# Designing a minibinder for UDP-N-acetylglucosamine 1-carboxyvinyltransferase

The target is listed as UDP-N-acetylglucosamine 1-carboxyvinyltransferase from Bacteroidota, and its sequence may cover just one domain.

Target sequence: MQNNFKEIYIQIGNSIRDKRKERGLTQQQLADKDVKLDRSKISDIENGKEDFHFFTLLKICEALNMNIKDVFTEKK

Starting binder: SLADYRQLALALRAKVDRTQEKKKKAKAGSPEAKELLDDAQNEVGWLAAFLDFMRDLAKKDPGAKSTVALVESTLARGKKLEAELEVFAQ

Co-folded model of the target and the binder:
Amino acid sequence: MQNNFKEIYIQIGNSIRDKRKERGLTQQQLADKDVKLDRSKISDIENGKEDFHFFTLLKICEALNMNIKDVFTEKK
Amino acid sequence: SLADYRQLALALRAKVDRTQEKKKKAKAGSPEAKELLDDAQNEVGWLAAFLDFMRDLAKKDPGAKSTVALVESTLARGKKLEAELEVFAQ
Repeated sequence: MQNNFKEIYIQIGNSIRDKRKERGLTQQQLADKDVKLDRSKISDIENGKEDFHFFTLLKICEALNMNIKDVFTEKK
Repeated sequence: SLADYRQLALALRAKVDRTQEKKKKAKAGSPEAKELLDDAQNEVGWLAAFLDFMRDLAKKDPGAKSTVALVESTLARGKKLEAELEVFAQ
């Protein structure tokens, strides 16, 4: 299996998506909580499509009231 | 998996090493130097968050200890580089 940071970013994206849905937010509503992101960027992050800056992760976790290290947790 | 976490650690180390190599070619105070500072801040941020996670994992799974050590050494390099770039980019 190709082991690279793409698989980890897919896992991180899934954790973000799961938390967003838990909070009852659409991608647009999450984007609206942070003036520097748009919905398409939220979608790309949730699908693991690109490497993104750590400050973007901080903003998302703050908006979702999510502990930042929990994004690395593997789904069972 | 532990293998996936190790690959992330190696990828982050490669990013720190590349930022350091680019600094050798950049001019102090240049737009490139400021971009490298931002890159180092990004790398340190990811490393610190990942280290926090990896330390918790290693409490439950001793197989993670080698990756913890790799992340720790990389973070130390990244913090030193970030501090140097804070001055270099001015």

Every structure and binding effect described here is computed, and none has been measured.

## Variant 1: K15R

Q: K15, in the binder's first helix, forms a salt bridge with target D51. Does K15R weaken binding?

A: Yes, predicted binding falls sharply, so the starting design remains the baseline. The variant has no reliable placement on the target. Arginine keeps the positive charge, and the contacts leave the loss unexplained.

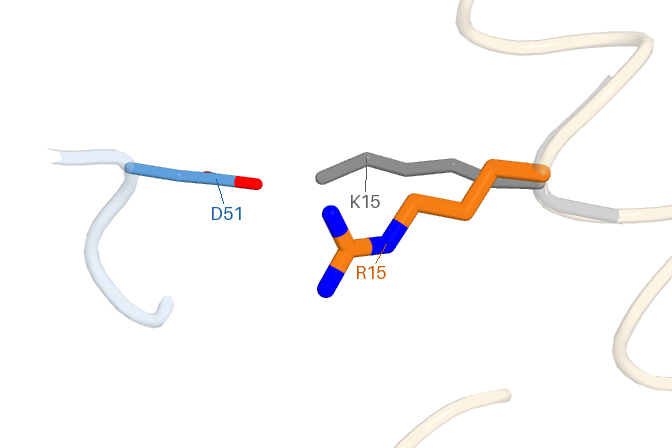
K15R near target D51, with the variant overlaid on the earlier pose, the old side chain gray, the new one orange and target residues blue. The close-ups each come from a single predicted structure, whose polar contacts are dashed; the text follows the consensus of the predictions, so the two can differ.

## Variant 2: F53K

Q: F53, in the binder's second helix, rests against target F72 and T73. Can I order F53K without worrying about losing binding?

A: No, binding likely drops a long way. Lysine touches target F72 and hydrogen-bonds to its backbone, but loses T73. The binder's K15 salt bridge and W46 hydrogen bond also disappear. A flexible, charged chain probably covers this patch less well than a ring.

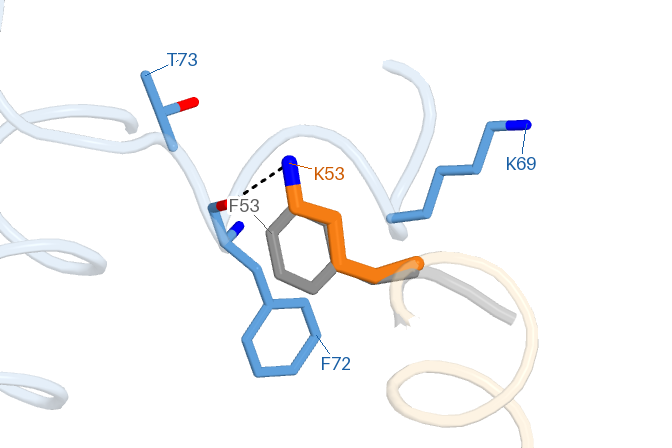
F53K beside target K69, F72 and T73.

## Variant 3: F53M

Q: Does F53M, replacing the same ring against target F72 and T73, hurt binding?

A: Yes, it is predicted to hurt. Methionine keeps target F72 but misses T73, and binder Y5 loses touch with target E74. Being hydrophobic seems insufficient here without the ring's breadth.

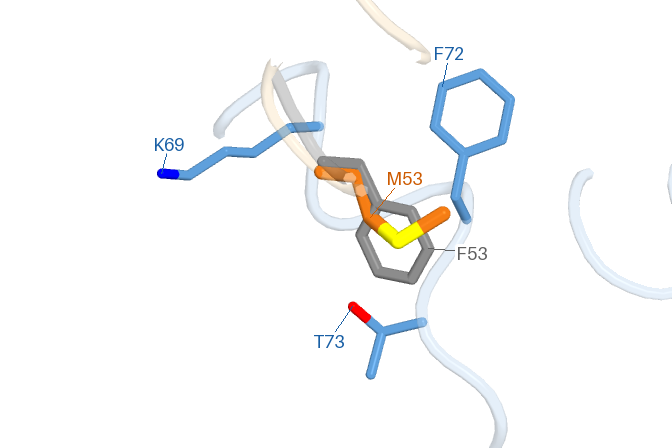
F53M beside target K69, F72 and T73.

## Variant 4: L8I/F50M

Q: Binder L8, in the first helix, touches target F5, I8 and F72, while binder F50, in the second, meets F72. Does L8I/F50M weaken binding?

A: Yes, in the model it does. Methionine still reaches target F72, but isoleucine retains only target I8. Binder L12 picks up target F5, while the K15 salt bridge and W46 hydrogen bond vanish. Isoleucine branches close to the backbone and may span this surface poorly, though either swap could be responsible.

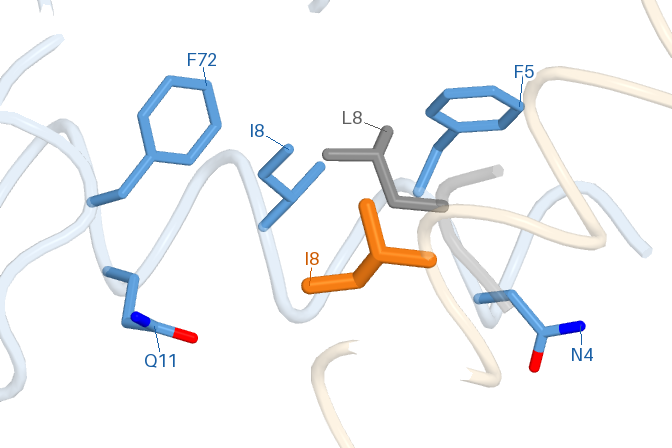
L8I among target N4, F5, I8, Q11 and F72.

## Variant 5: D4V/D38T

Q: Binder D4, in the first helix, lies near the like charge of target E74, and binder D38, in the second, hydrogen-bonds to target H53. Can I order D4V/D38T without risking binding?

A: No, binding likely drops. Valine removes the repulsion and contacts target I8, but threonine only grazes H53, and binder Y5 loses target E74. The missing hydrogen bond may outweigh any gain at position 4.

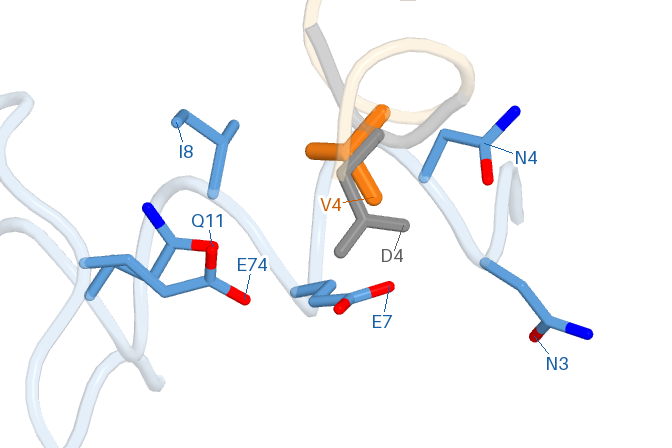
D4V near target E7, I8, Q11 and E74.

## Variant 6: N42S/G45V

Q: In the binder's second helix, N42 leans on target H53 and hydrogen-bonds to the backbone of F54, which binder G45 just brushes. Does N42S/G45V hurt binding?

A: Yes, modelled binding suffers. The binder shifts, putting serine against target F55 and valine against L58. New contacts form with target F5 and F54, but the salt bridge to D51 and the hydrogen bonds to H53 and F54 go. Losing asparagine's anchor, adding bulk at 45, or both may displace the helix.

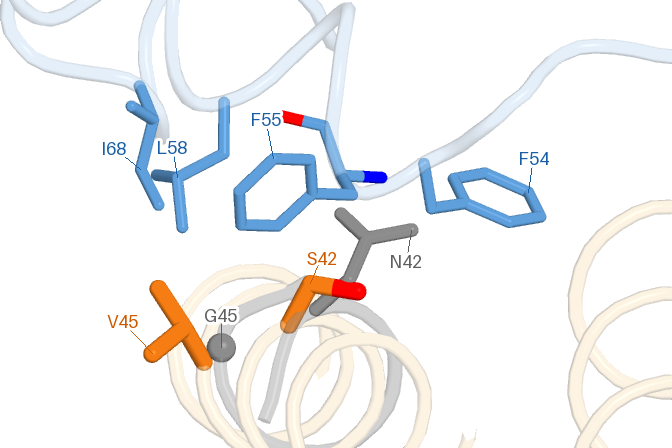
N42S/G45V near target F54, F55, L58 and I68, with the old binder overlaid on the new pose.

## Variant 7: A11Q/N42G

Q: Binder A11, in the first helix, touches target F5, and binder N42 engages target H53 and the F54 backbone. Does A11Q/N42G weaken binding?

A: Yes, weaker binding is predicted. Glutamine keeps the F5 contact, while glycine hardly reaches H53 or F54. The lost hydrogen bond is a plausible cause, although the larger residue at 11 may contribute.

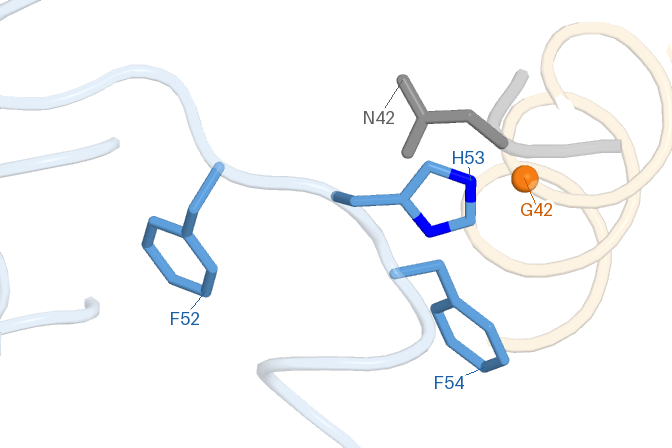
N42G beside target F52, H53 and F54.

## Variant 8: D4R

Q: Binder D4 still sits near the negative charge of target E74. Can I order D4R without worrying about losing binding?

A: Yes, binding should improve, and this variant becomes the baseline. Arginine forms salt bridges with target E7 and E74, hydrogen-bonds to target Q11 and lies against E7 and I8. Binder Y5 gives up its E74 contact. Turning repulsion into attraction likely explains the gain, helped by arginine's long reach.

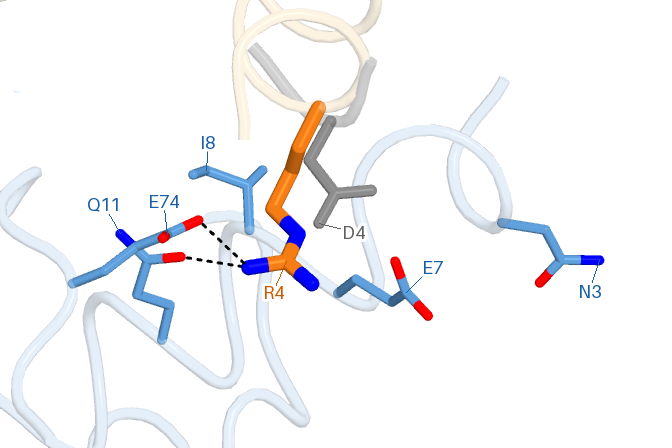
D4R among target E7, I8, Q11 and E74.

## Variant 9: K15Y/Q41F

Q: Binder K15 now touches target F5 as well as pairing with D51, and Q41, in the binder's second helix, skims target F55. Does K15Y/Q41F hurt binding?

A: Yes, the predicted loss is large. Tyrosine keeps F5 but cannot form the salt bridge, and phenylalanine finds no consistent partner. Binder Y5 regains target E74, while binder R4 loses its hydrogen bond to target Q11. The missing charge may matter, but the swaps cannot be separated.

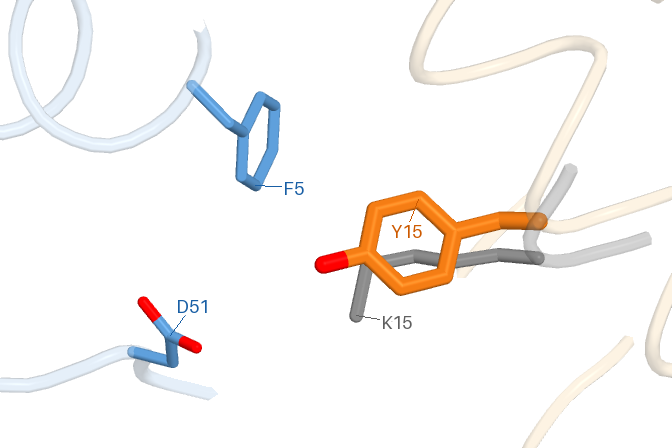
K15Y beside target F5 and D51.

## Variant 10: Q41F/F53T

Q: Binder Q41 scarcely meets target F55, while binder F53 covers target F72 and T73. Does Q41F/F53T weaken binding?

A: Yes, greatly, according to the prediction. The new phenylalanine does settle against F55, but threonine keeps only F72. Losing T73 echoes the earlier swaps at 53, although Q41F, present in this and the previous large drop, may share the blame.

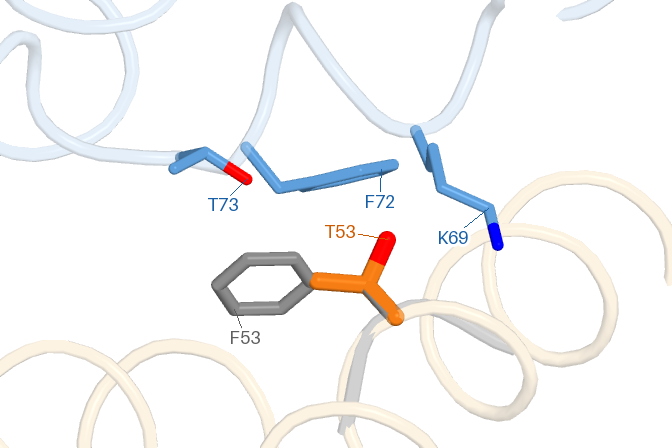
F53T beside target K69, F72 and T73.

## Variant 11: L8F/K15R

Q: Binder L8 contacts target F5, I8 and F72, and binder K15 contacts target F5 and D51. Can I order L8F/K15R without risking binding?

A: Yes, binding should improve, and both swaps join R4 in the baseline. Phenylalanine keeps leucine's partners and adds target Y9, plausibly filling this aromatic patch better. Arginine retains F5 and the salt bridge while nestling against D51. Binder A49 loses target F72. K15R alone fared very poorly in the starting design, so its effect seems to depend on the surrounding sequence.

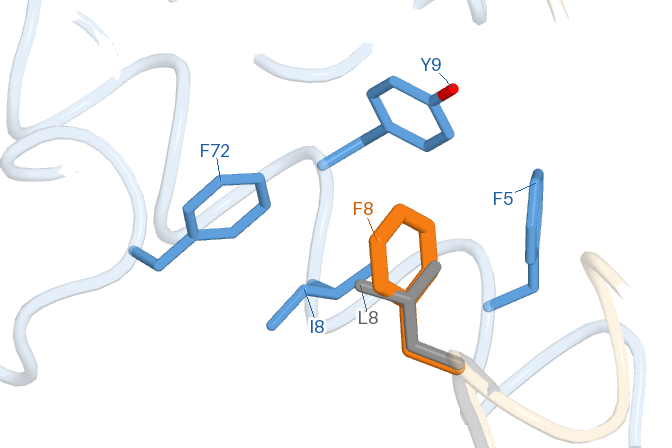
L8F among target F5, I8, Y9 and F72.

## Variant 12: N42Y/G45I

Q: Binder N42 holds target H53 and the F54 backbone, with binder G45 at the edge of F54. Does N42Y/G45I hurt binding?

A: Yes, it is expected to hurt badly. Tyrosine contacts target F54, F55 and L58, and isoleucine also reaches L58. But asparagine's hydrogen bond is gone, as are binder R4's salt bridge to target E7 and binder Y5's bond to the target F72 backbone. Added hydrophobic contact apparently cannot repay the disturbed polar pairings.

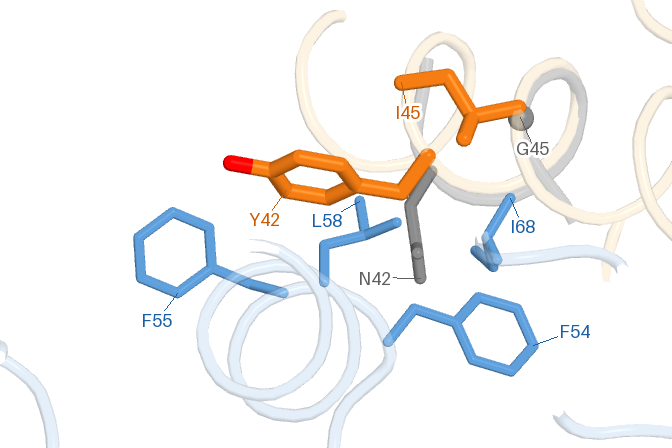
N42Y/G45I near target F54, F55, L58 and I68, with the old binder overlaid on the new pose.

## Variant 13: Q7N/A11G

Q: In the binder's first helix, Q7 rests against target N4 and A11 against target F5. Does Q7N/A11G weaken binding?

A: No, it strengthens predicted binding, and both swaps enter the baseline. Binder N7 makes a backbone hydrogen bond with target N4, while glycine only brushes target Q2, N4 and F5. Smaller side chains may accommodate the target's N-terminal end better, but neither swap is tested alone.

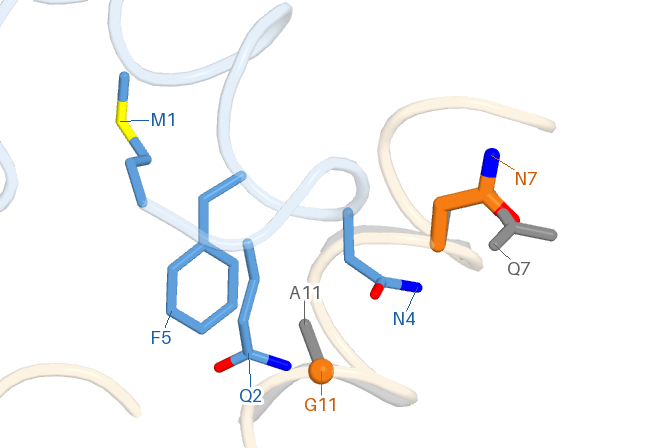
Q7N/A11G beside target M1, Q2, N4 and F5.

## Variant 14: R15I/W46M

Q: Binder R15 touches target F5 and pairs with D51. W46, in the binder's second helix, contacts target Y9, I12, F52, F54, L57 and F72 and hydrogen-bonds to the F52 backbone. Can I order R15I/W46M without losing binding?

A: No, binding likely drops. Isoleucine keeps F5 without the salt bridge. Methionine retains only F52, F54 and F72 and loses the hydrogen bond. Fresh contacts elsewhere with target Y9, F54 and I68 apparently cannot offset the missing charge and emptier pocket.

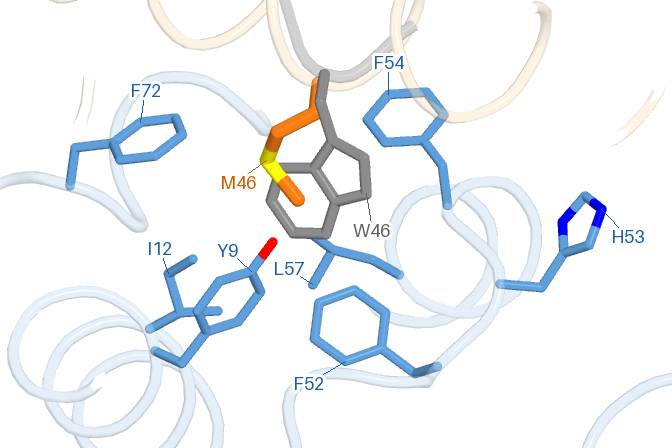
W46M among target Y9, I12, F52, F54, L57 and F72.

## Variant 15: D38L/A49E

Q: In the binder's second helix, D38 hydrogen-bonds to target H53 and A49 sits against target F54. Does D38L/A49E hurt binding?

A: Yes, predicted binding suffers severely. No dependable bound arrangement emerges, so there are no new contacts to read. Leucine cannot make the hydrogen bond, and glutamate would push a charge toward a hydrophobic surface. Either could be the cause.

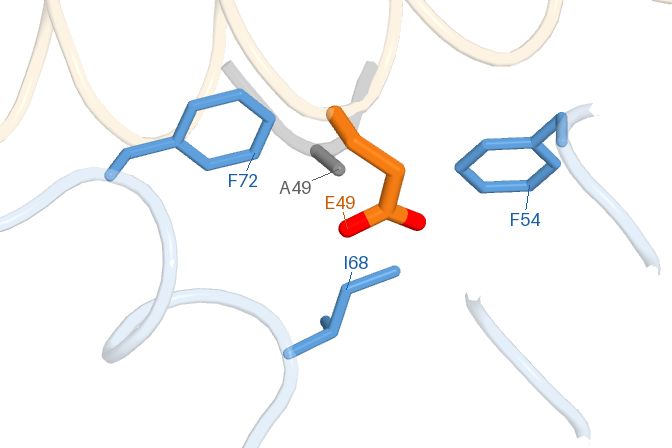
A49E near target F54, I68 and F72.

## Variant 16: G11D/F53Q

Q: Binder G11 lightly touches target Q2, N4 and F5, and binder F53 lies against target F72 and T73. Does G11D/F53Q weaken binding?

A: Yes, the model says it does, and the baseline stays. Aspartate contacts target F5, while binder F8 and R15 lose it. Glutamine keeps F72 but not T73, and binder D52's salt bridge to target K69 breaks. Crowding near F5 and the missing ring may both contribute.

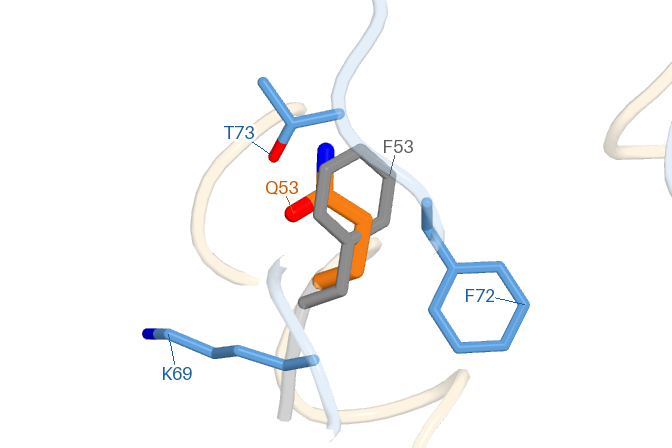
F53Q beside target K69, F72 and T73.

## What this target wants

The best design is variant 13, carrying D4R/Q7N/L8F/A11G/K15R. It is predicted to bind far better than the start, with a confidently modelled interface.

Final binder: SLARYRNFALGLRARVDRTQEKKKKAKAGSPEAKELLDDAQNEVGWLAAFLDFMRDLAKKDPGAKSTVALVESTLARGKKLEAELEVFAQ

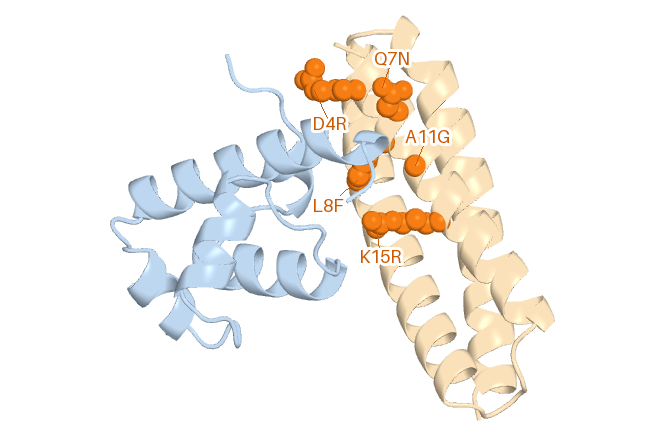
The final complex, with the target pale blue, the binder pale orange and side chains that differ from the start shown as orange spheres.

The predictions favor an aromatic core: binder F8 against target F5, I8 and F72, binder W46 in the pocket around target F52 and F54, and binder F50 and F53 against target F72. Every replacement tried for binder F53 loses target T73 and lowers predicted binding.

Around that core, they favor matched charges: binder R4 near target E7 and E74, a positive residue at 15 for target D51, and binder D52 and D56 for target K69. They also favor keeping the hydrogen bonds from binder Y5 to target Q11 and F72, binder D38 to target H53, and binder N42 to the target F54 backbone. Binder positions 5, 52 and 56 were never varied, so their support comes from contacts alone.

Paired swaps suggest, less firmly, asparagine at binder position 7 and small residues at 11, 45 and 49. The predictions argue against an acid at 4, shrinking the core rings, and trading polar anchors for extra hydrophobic contact with target F55 and L58.